Student: The target is a Lachnospiraceae protein annotated as containing a co-chaperone DjlA N-terminal domain. Its sequence: MLKDDYIMRMINEMIHAVLVLLLGKDSENGEKLELPEVTEDNTFQKLIAMAGEGQINEAENMLWDLLEDNEIKYFQMALLFYDYLNDLDDDVLEQGDFSREEIADGLARVMKLYGYEDMARTFLI

The starting binder is a nanobody: QVQLQESGGGLVQAGGSLRLSCAASGSIDRIFLMDWDRQAPGKQRELVATIRGDGYTDYADSVKGRFTISRDNAKNTVYLQMNSLKPEDTAVYYCNALLSANGRMPRDYWGQGTQVTVSS

The two are predicted to dock like this:
Amino acid sequence: MLKDDYIMRMINEMIHAVLVLLLGKDSENGEKLELPEVTEDNTFQKLIAMAGEGQINEAENMLWDLLEDNEIKYFQMALLFYDYLNDLDDDVLEQGDFSREEIADGLARVMKLYGYEDMARTFLI
Amino acid sequence: QVQLQESGGGLVQAGGSLRLSCAASGSIDRIFLMDWDRQAPGKQRELVATIRGDGYTDYADSVKGRFTISRDNAKNTVYLQMNSLKPEDTAVYYCNALLSANGRMPRDYWGQGTQVTVSS
């Protein structure tokens, strides 16, 4: 699926670009983000576990309950959550009643909420 | 069903003022932000002003100091007070909201737009 491969690449590039801005360093050699304050958070681990078990829409709803806060930690949590979803196989997403286009849409909405809409428009069309 | 309804557009002379309103209706659970965007003929839609649920506001540089966004939470209504209007402010102004309704995840909702025309 050529569109899905394109969407996956664009999502990955945008997340990396935003994280470079937020952390003030280049993480291209680091593969994935090293944000232990986020990745070791019990709420984040619950979100990832729910999504990995196919409860993707439920996990996304729980994430969005957290995002009214103006704290950078929740923005980072959202970025890592959509990065995780982007790494899931197509079959896992489909079983969870989710699509790669919905990953892109959700990520664009997070970017809009935290003031990065112009960057999202550049990467996610 | 969620609906956004704009009002307050019209024809005004340069230097004048207009106040736009946008009312959100339906079974709204939570509003994350509300925006005013505008689109002039032949141009891309641009963000004009935003107000978040926590009250944070921001503006495009081209309108800063002339436009003020505000809201009435009791009515789920956002306003755009537009002062010192210029011909380049001529556009269709769209209300946009990121909100959740009927127990579903947040989505973008758009109004149909209201025309603002500023004559010299």

Where is the site?

Tutor: It spans target residues 60 to 70 and 109 to 117, two helical stretches with adjoining loops. Numbering runs sequentially along each chain, without an antibody scheme. Every structure and outcome here is computed, so treat them as plausible estimates rather than measurements.

Student: The first round makes p.Phe32Ile in the binder's CDR1, where phenylalanine rests against target Trp64 and Leu113. What happens?

Tutor: Predicted affinity decreases sharply, and the model cannot place the binder reliably. A branched chain probably cannot replace the ring's broad hydrophobic face.

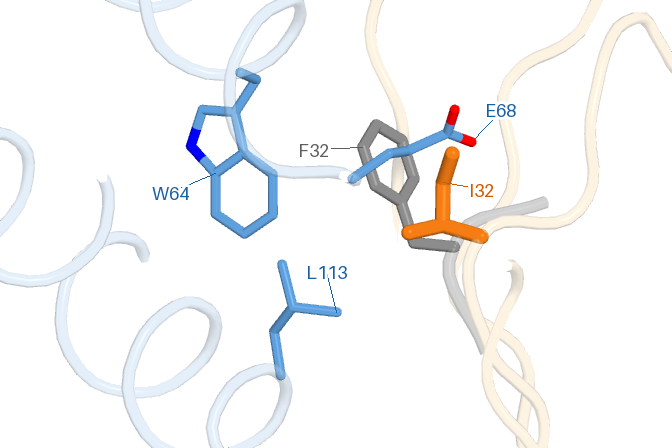
p.Phe32Ile overlaid on the earlier pose near Trp64, Glu68 and Leu113, with the old side chain gray, the new orange and target residues blue. In every panel, a dashed line is a polar contact in that particular model; a bond that most other predictions lack is treated as absent in the text.

Student: What about p.Arg30Ile + p.Leu98Phe? Arg30 in CDR1 grazes target Trp64 and Asp65, while Leu98 in CDR3 lies against Trp64 and Arg109.

Tutor: The pair is predicted to be tolerated, without gain, so the start remains the current lead. Ile30 meets target Glu68 and Phe98 adds Lys112, but binder Asp35 loses its salt bridge to that lysine. These effects may cancel.

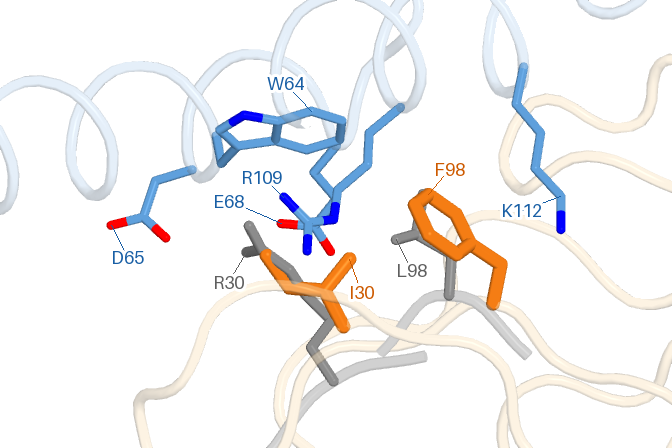
p.Arg30Ile + p.Leu98Phe with target Trp64, Asp65, Glu68, Arg109 and Lys112.

Student: And p.Arg52Asn + p.Leu98Phe? Arg52, in CDR2, only brushes target Leu113.

Tutor: That comes out far behind in the prediction, with no dependable pose. Phe98 is tolerated in the previous pair, so suspicion falls on the shorter, uncharged Asn52, though it is not tested alone.

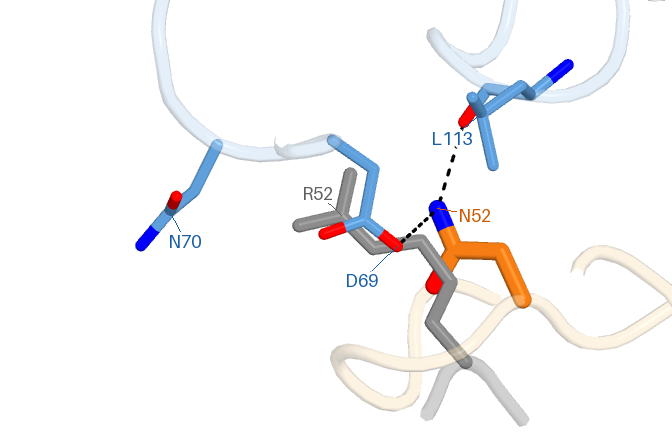
p.Arg52Asn near target Asp69, Asn70 and Leu113.

Student: How does p.Leu98Ile fare, at that same contact with target Trp64 and Arg109?

Tutor: It is expected to enhance affinity and becomes the current lead. Ile98 keeps both partners and adds Lys112 and Leu113, while binder Arg52 gains a hydrogen bond to the target's Leu67 backbone. Branching nearer the backbone may fit this surface better, even though the Asp35 salt bridge goes.

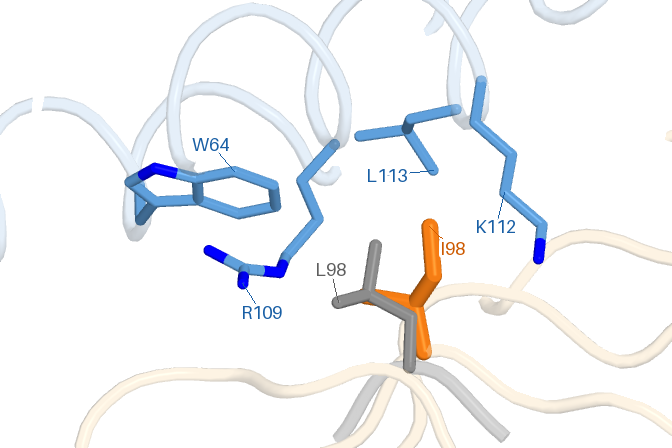
p.Leu98Ile among target Trp64, Arg109, Lys112 and Leu113.

Student: Next is p.Met105Thr in CDR3. The methionine lies across target Glu60, Asn61 and Trp64.

Tutor: Predicted affinity is essentially unchanged. Threonine only skims Asn57, Glu60 and Asn61, suggesting that methionine's packing contributes little.

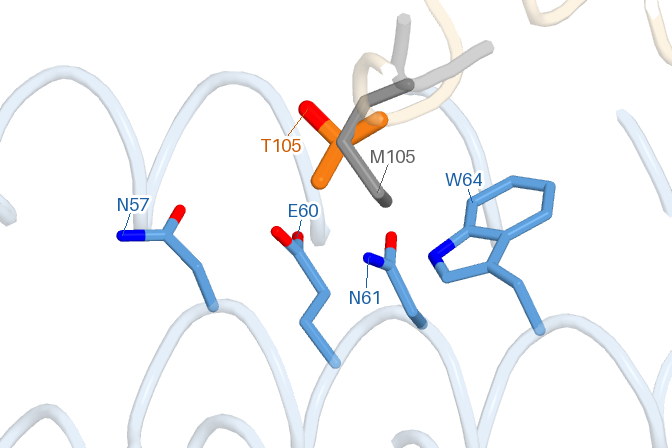
p.Met105Thr beside target Asn57, Glu60, Asn61 and Trp64.

Student: What of its neighbor, p.Arg104Asn? That arginine has no lasting target contact.

Tutor: It comes out level in the prediction. Asparagine finds no steady partner either, and binder Arg52 trades several contacts for target Tyr114, to no apparent benefit.

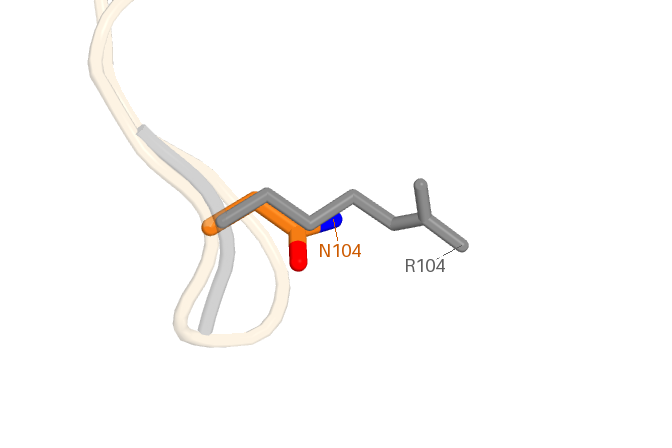
p.Arg104Asn, with no target residue close enough to draw.

Student: Consider p.Arg30Ile + p.Met105Pro. Arg30 now forms salt bridges with target Asp65 and Glu68, and Met105 still covers Glu60, Asn61 and Trp64.

Tutor: This is predicted to be neutral, so the current lead still carries only Ile98. Ile30 touches Glu68 and Pro105 touches Asn61. Those salt bridges seem dispensable here, perhaps because water competes for the charges.

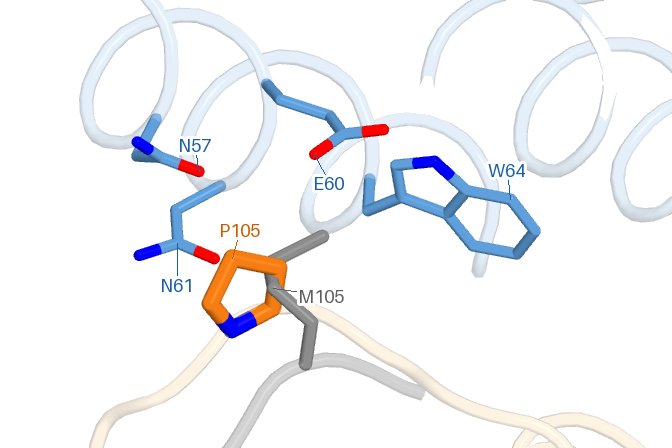
p.Met105Pro near target Asn57, Glu60, Asn61 and Trp64.

Student: Then p.Asp54Ser + p.Met105Thr? Asp54 in CDR2 sits just within reach of target Glu68 and Asn70, with Met105 as before.

Tutor: Predicted affinity increases, and both join the current lead. Ser54 hydrogen-bonds to target Asp69 through its backbone and side chain and nestles against Asn70, while Thr105 meets Glu60. Since Thr105 alone is neutral, serine probably drives the gain, replacing a negative charge beside an acidic loop.

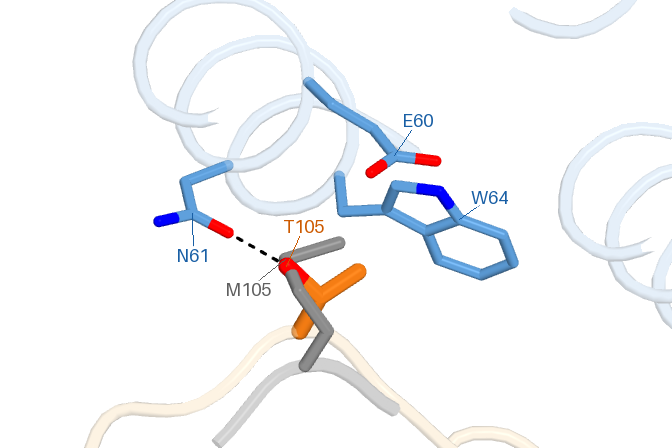
p.Met105Thr with target Glu60, Asn61 and Trp64.

Student: What follows from p.Leu33Phe + p.Asp108Ile? Leu33 in CDR1 contacts target Lys112 and Leu113. Asp108 in CDR3 leans on Arg109 and salt-bridges Lys112.

Tutor: The combination is predicted to be severely damaging, leaving no trustworthy pose. Crowding at 33 or lost charge pairing at 108 could be responsible, and this round cannot separate them.

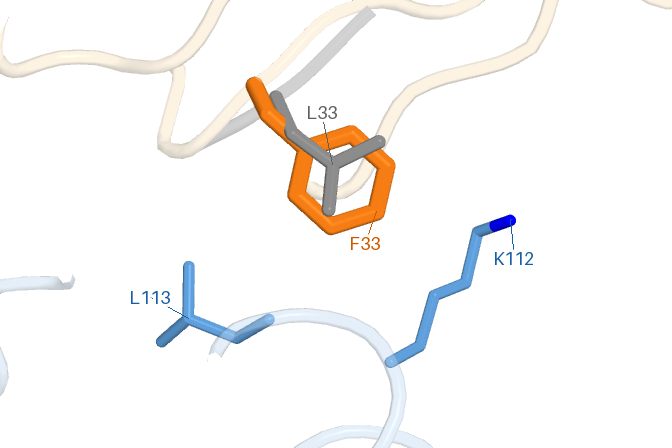
p.Leu33Phe facing target Lys112 and Leu113.

Student: Here is p.Arg104Asn on the current lead, where the arginine still lacks a steady partner.

Tutor: This time it comes out ahead in the prediction and is carried forward. Asn104 merely grazes target Asn61, which hardly explains the gain. Its effect apparently depends on the surrounding sequence.

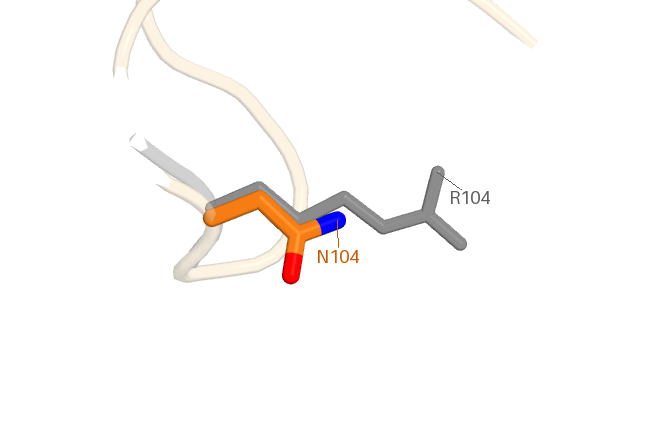
p.Arg104Asn, with no target residue near enough to show.

Student: And p.Phe32Leu, replacing the ring against target Trp64 and Leu113?

Tutor: It is expected to reduce affinity. Leucine retains both partners but presumably covers them less fully. With the isoleucine result, that suggests a preference for an aromatic face.

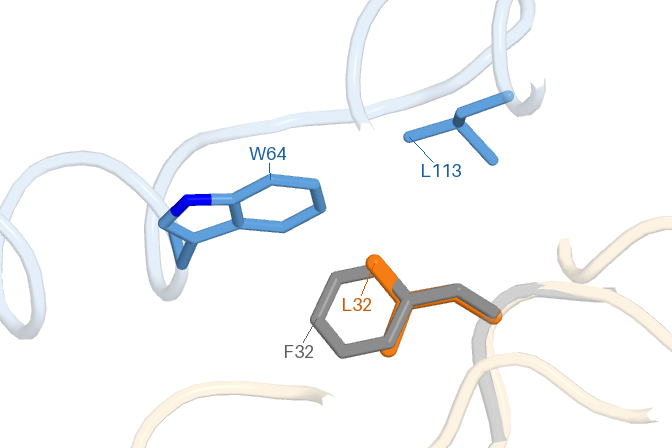
p.Phe32Leu against target Trp64 and Leu113.

Student: What does p.Ser54Asp do? The serine bonds to target Asp69 and touches Asn70.

Tutor: Predicted affinity decreases steeply. Aspartate loses both hydrogen bonds and scarcely reaches Asn70, probably repelled by target Glu68 and Asp69. This single reversal supports crediting serine earlier.

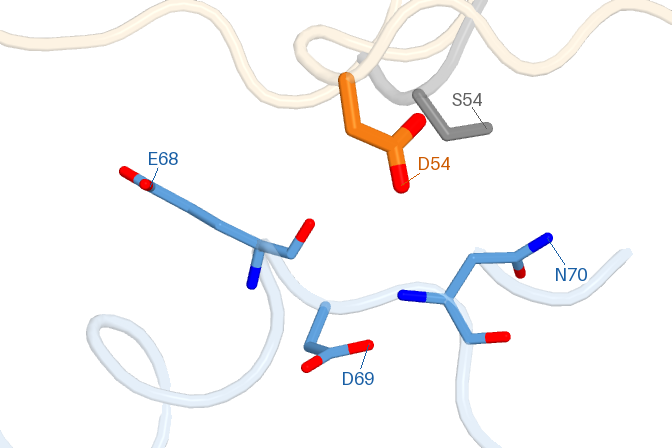
p.Ser54Asp beside target Glu68, Asp69 and Asn70.

Student: How about p.Asp108Gly? The aspartate now pairs with both target Arg109 and Lys112.

Tutor: It falls far behind in the prediction. Glycine makes only glancing contact with Arg109. Binder Asp35 regains its bridge to Lys112, but that seems a poor replacement for the two lost.

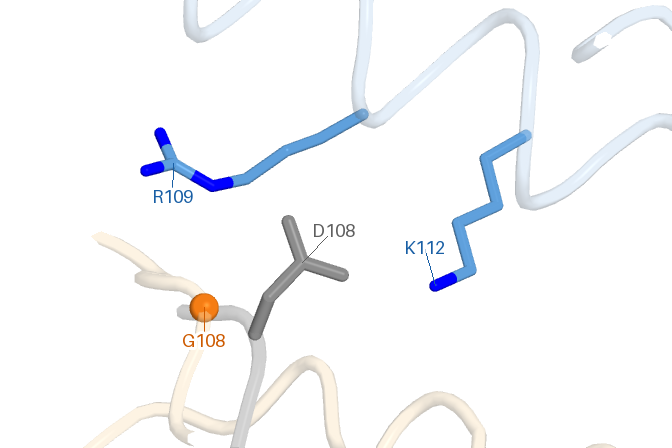
p.Asp108Gly near target Arg109 and Lys112.

Student: Take p.Arg52Phe. Arginine lies against target Asp69 and hydrogen-bonds to the Leu113 backbone.

Tutor: A large decrease in affinity is predicted. Phenylalanine touches Asp69, Leu113 and Gly115, but offers no hydrogen bond or positive charge. Packing alone appears insufficient beside this acidic loop.

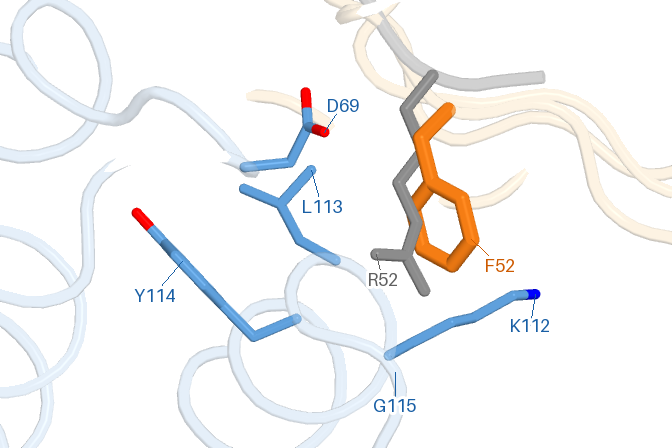
p.Arg52Phe among target Asp69, Lys112, Leu113, Tyr114 and Gly115.

Student: And p.Ser54Asp + p.Ile98Leu? Ser54 engages target Asp69 and Asn70, and Ile98 contacts Arg109 and Lys112.

Tutor: Together they are expected to reduce affinity greatly. Asp54 loses the Asp69 bonds, and Leu98 keeps only Arg109. Asp54 alone gives a large predicted loss, so leucine's share is unclear.

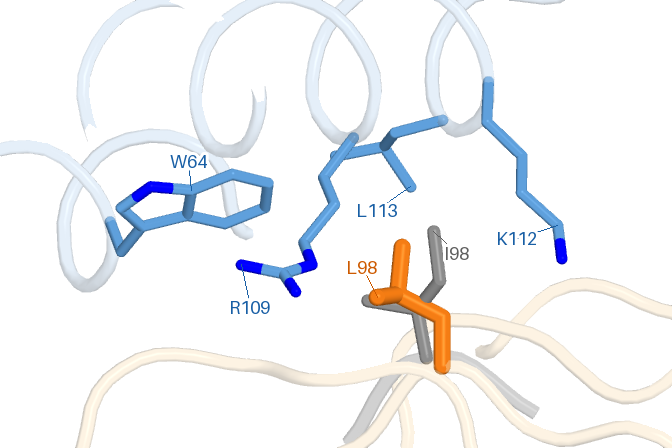
p.Ile98Leu with target Trp64, Arg109, Lys112 and Leu113.

Student: What about p.Asp108Phe, at the salt bridges to target Arg109 and Lys112?

Tutor: It is predicted to be damaging, though less so than glycine. The ring lies against both residues, presumably recovering some packing without complementing their charge.

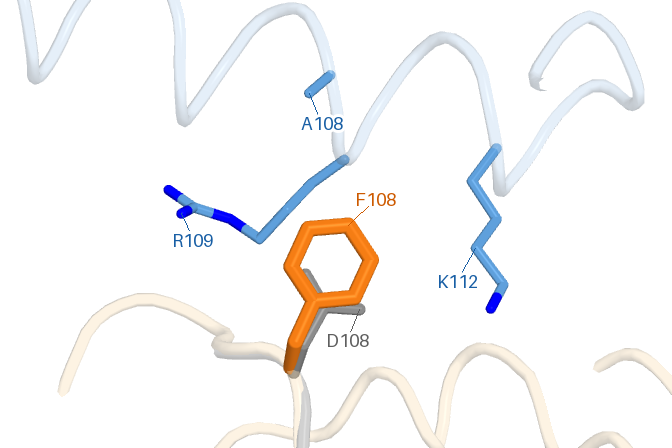
p.Asp108Phe beside target Ala108, Arg109 and Lys112.

Student: And p.Asp108Pro, replacing that same bridging aspartate?

Tutor: Proline comes out behind in the prediction, hardly reaching target Arg109. Lost charge pairing is again the likely cause. The contacts do not explain why it fares better than glycine.

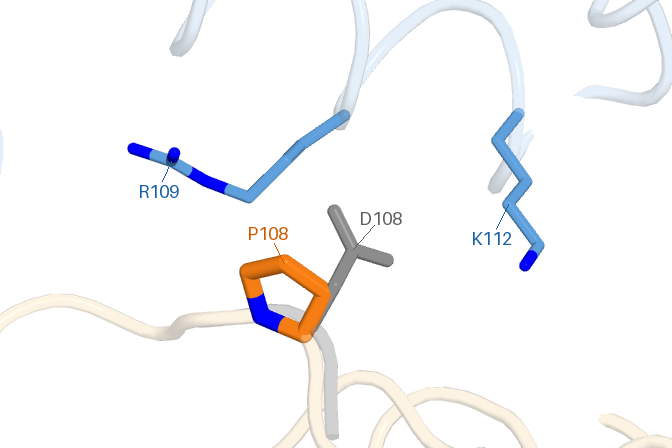
p.Asp108Pro near target Arg109 and Lys112.

Student: Which design is best overall?

Tutor: The one carrying p.Asp54Ser + p.Leu98Ile + p.Arg104Asn + p.Met105Thr. It comes out far ahead of the start in the prediction, with a moderately confident interface. Its sequence: QVQLQESGGGLVQAGGSLRLSCAASGSIDRIFLMDWDRQAPGKQRELVATIRGSGYTDYADSVKGRFTISRDNAKNTVYLQMNSLKPEDTAVYYCNAILSANGNTPRDYWGQGTQVTVSS

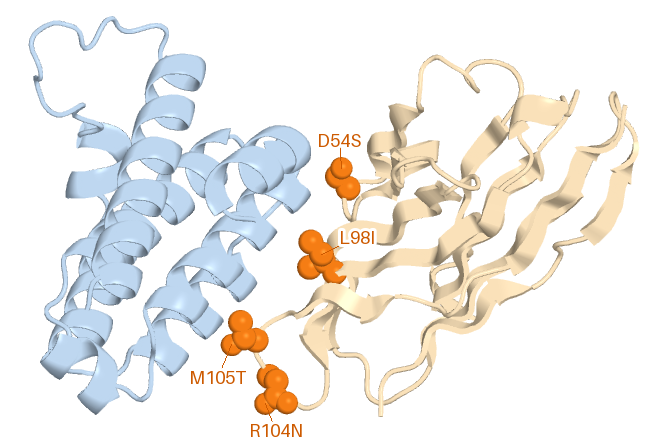
The final complex, with the target pale blue, the binder pale orange and the substituted side chains as orange spheres.

Student: So what does this target want from a binder?

Tutor: The predictions favor an aromatic ring at binder position 32 over target Trp64 and Leu113, with isoleucine at 98 against Arg109 and Lys112. They favor aspartate at 108 to pair with those two positive charges. Facing target Asp69, they prefer arginine at 52 and a small, uncharged hydrogen-bonding serine at 54.

Positions 30 and 105 look more permissive, Asn104 helps only in context, and Leu33 is never varied alone. The predictions argue against smaller aliphatic chains at 32, negative charge at 54, and giving up the charge at 52 or 108, even for a ring that packs against the target.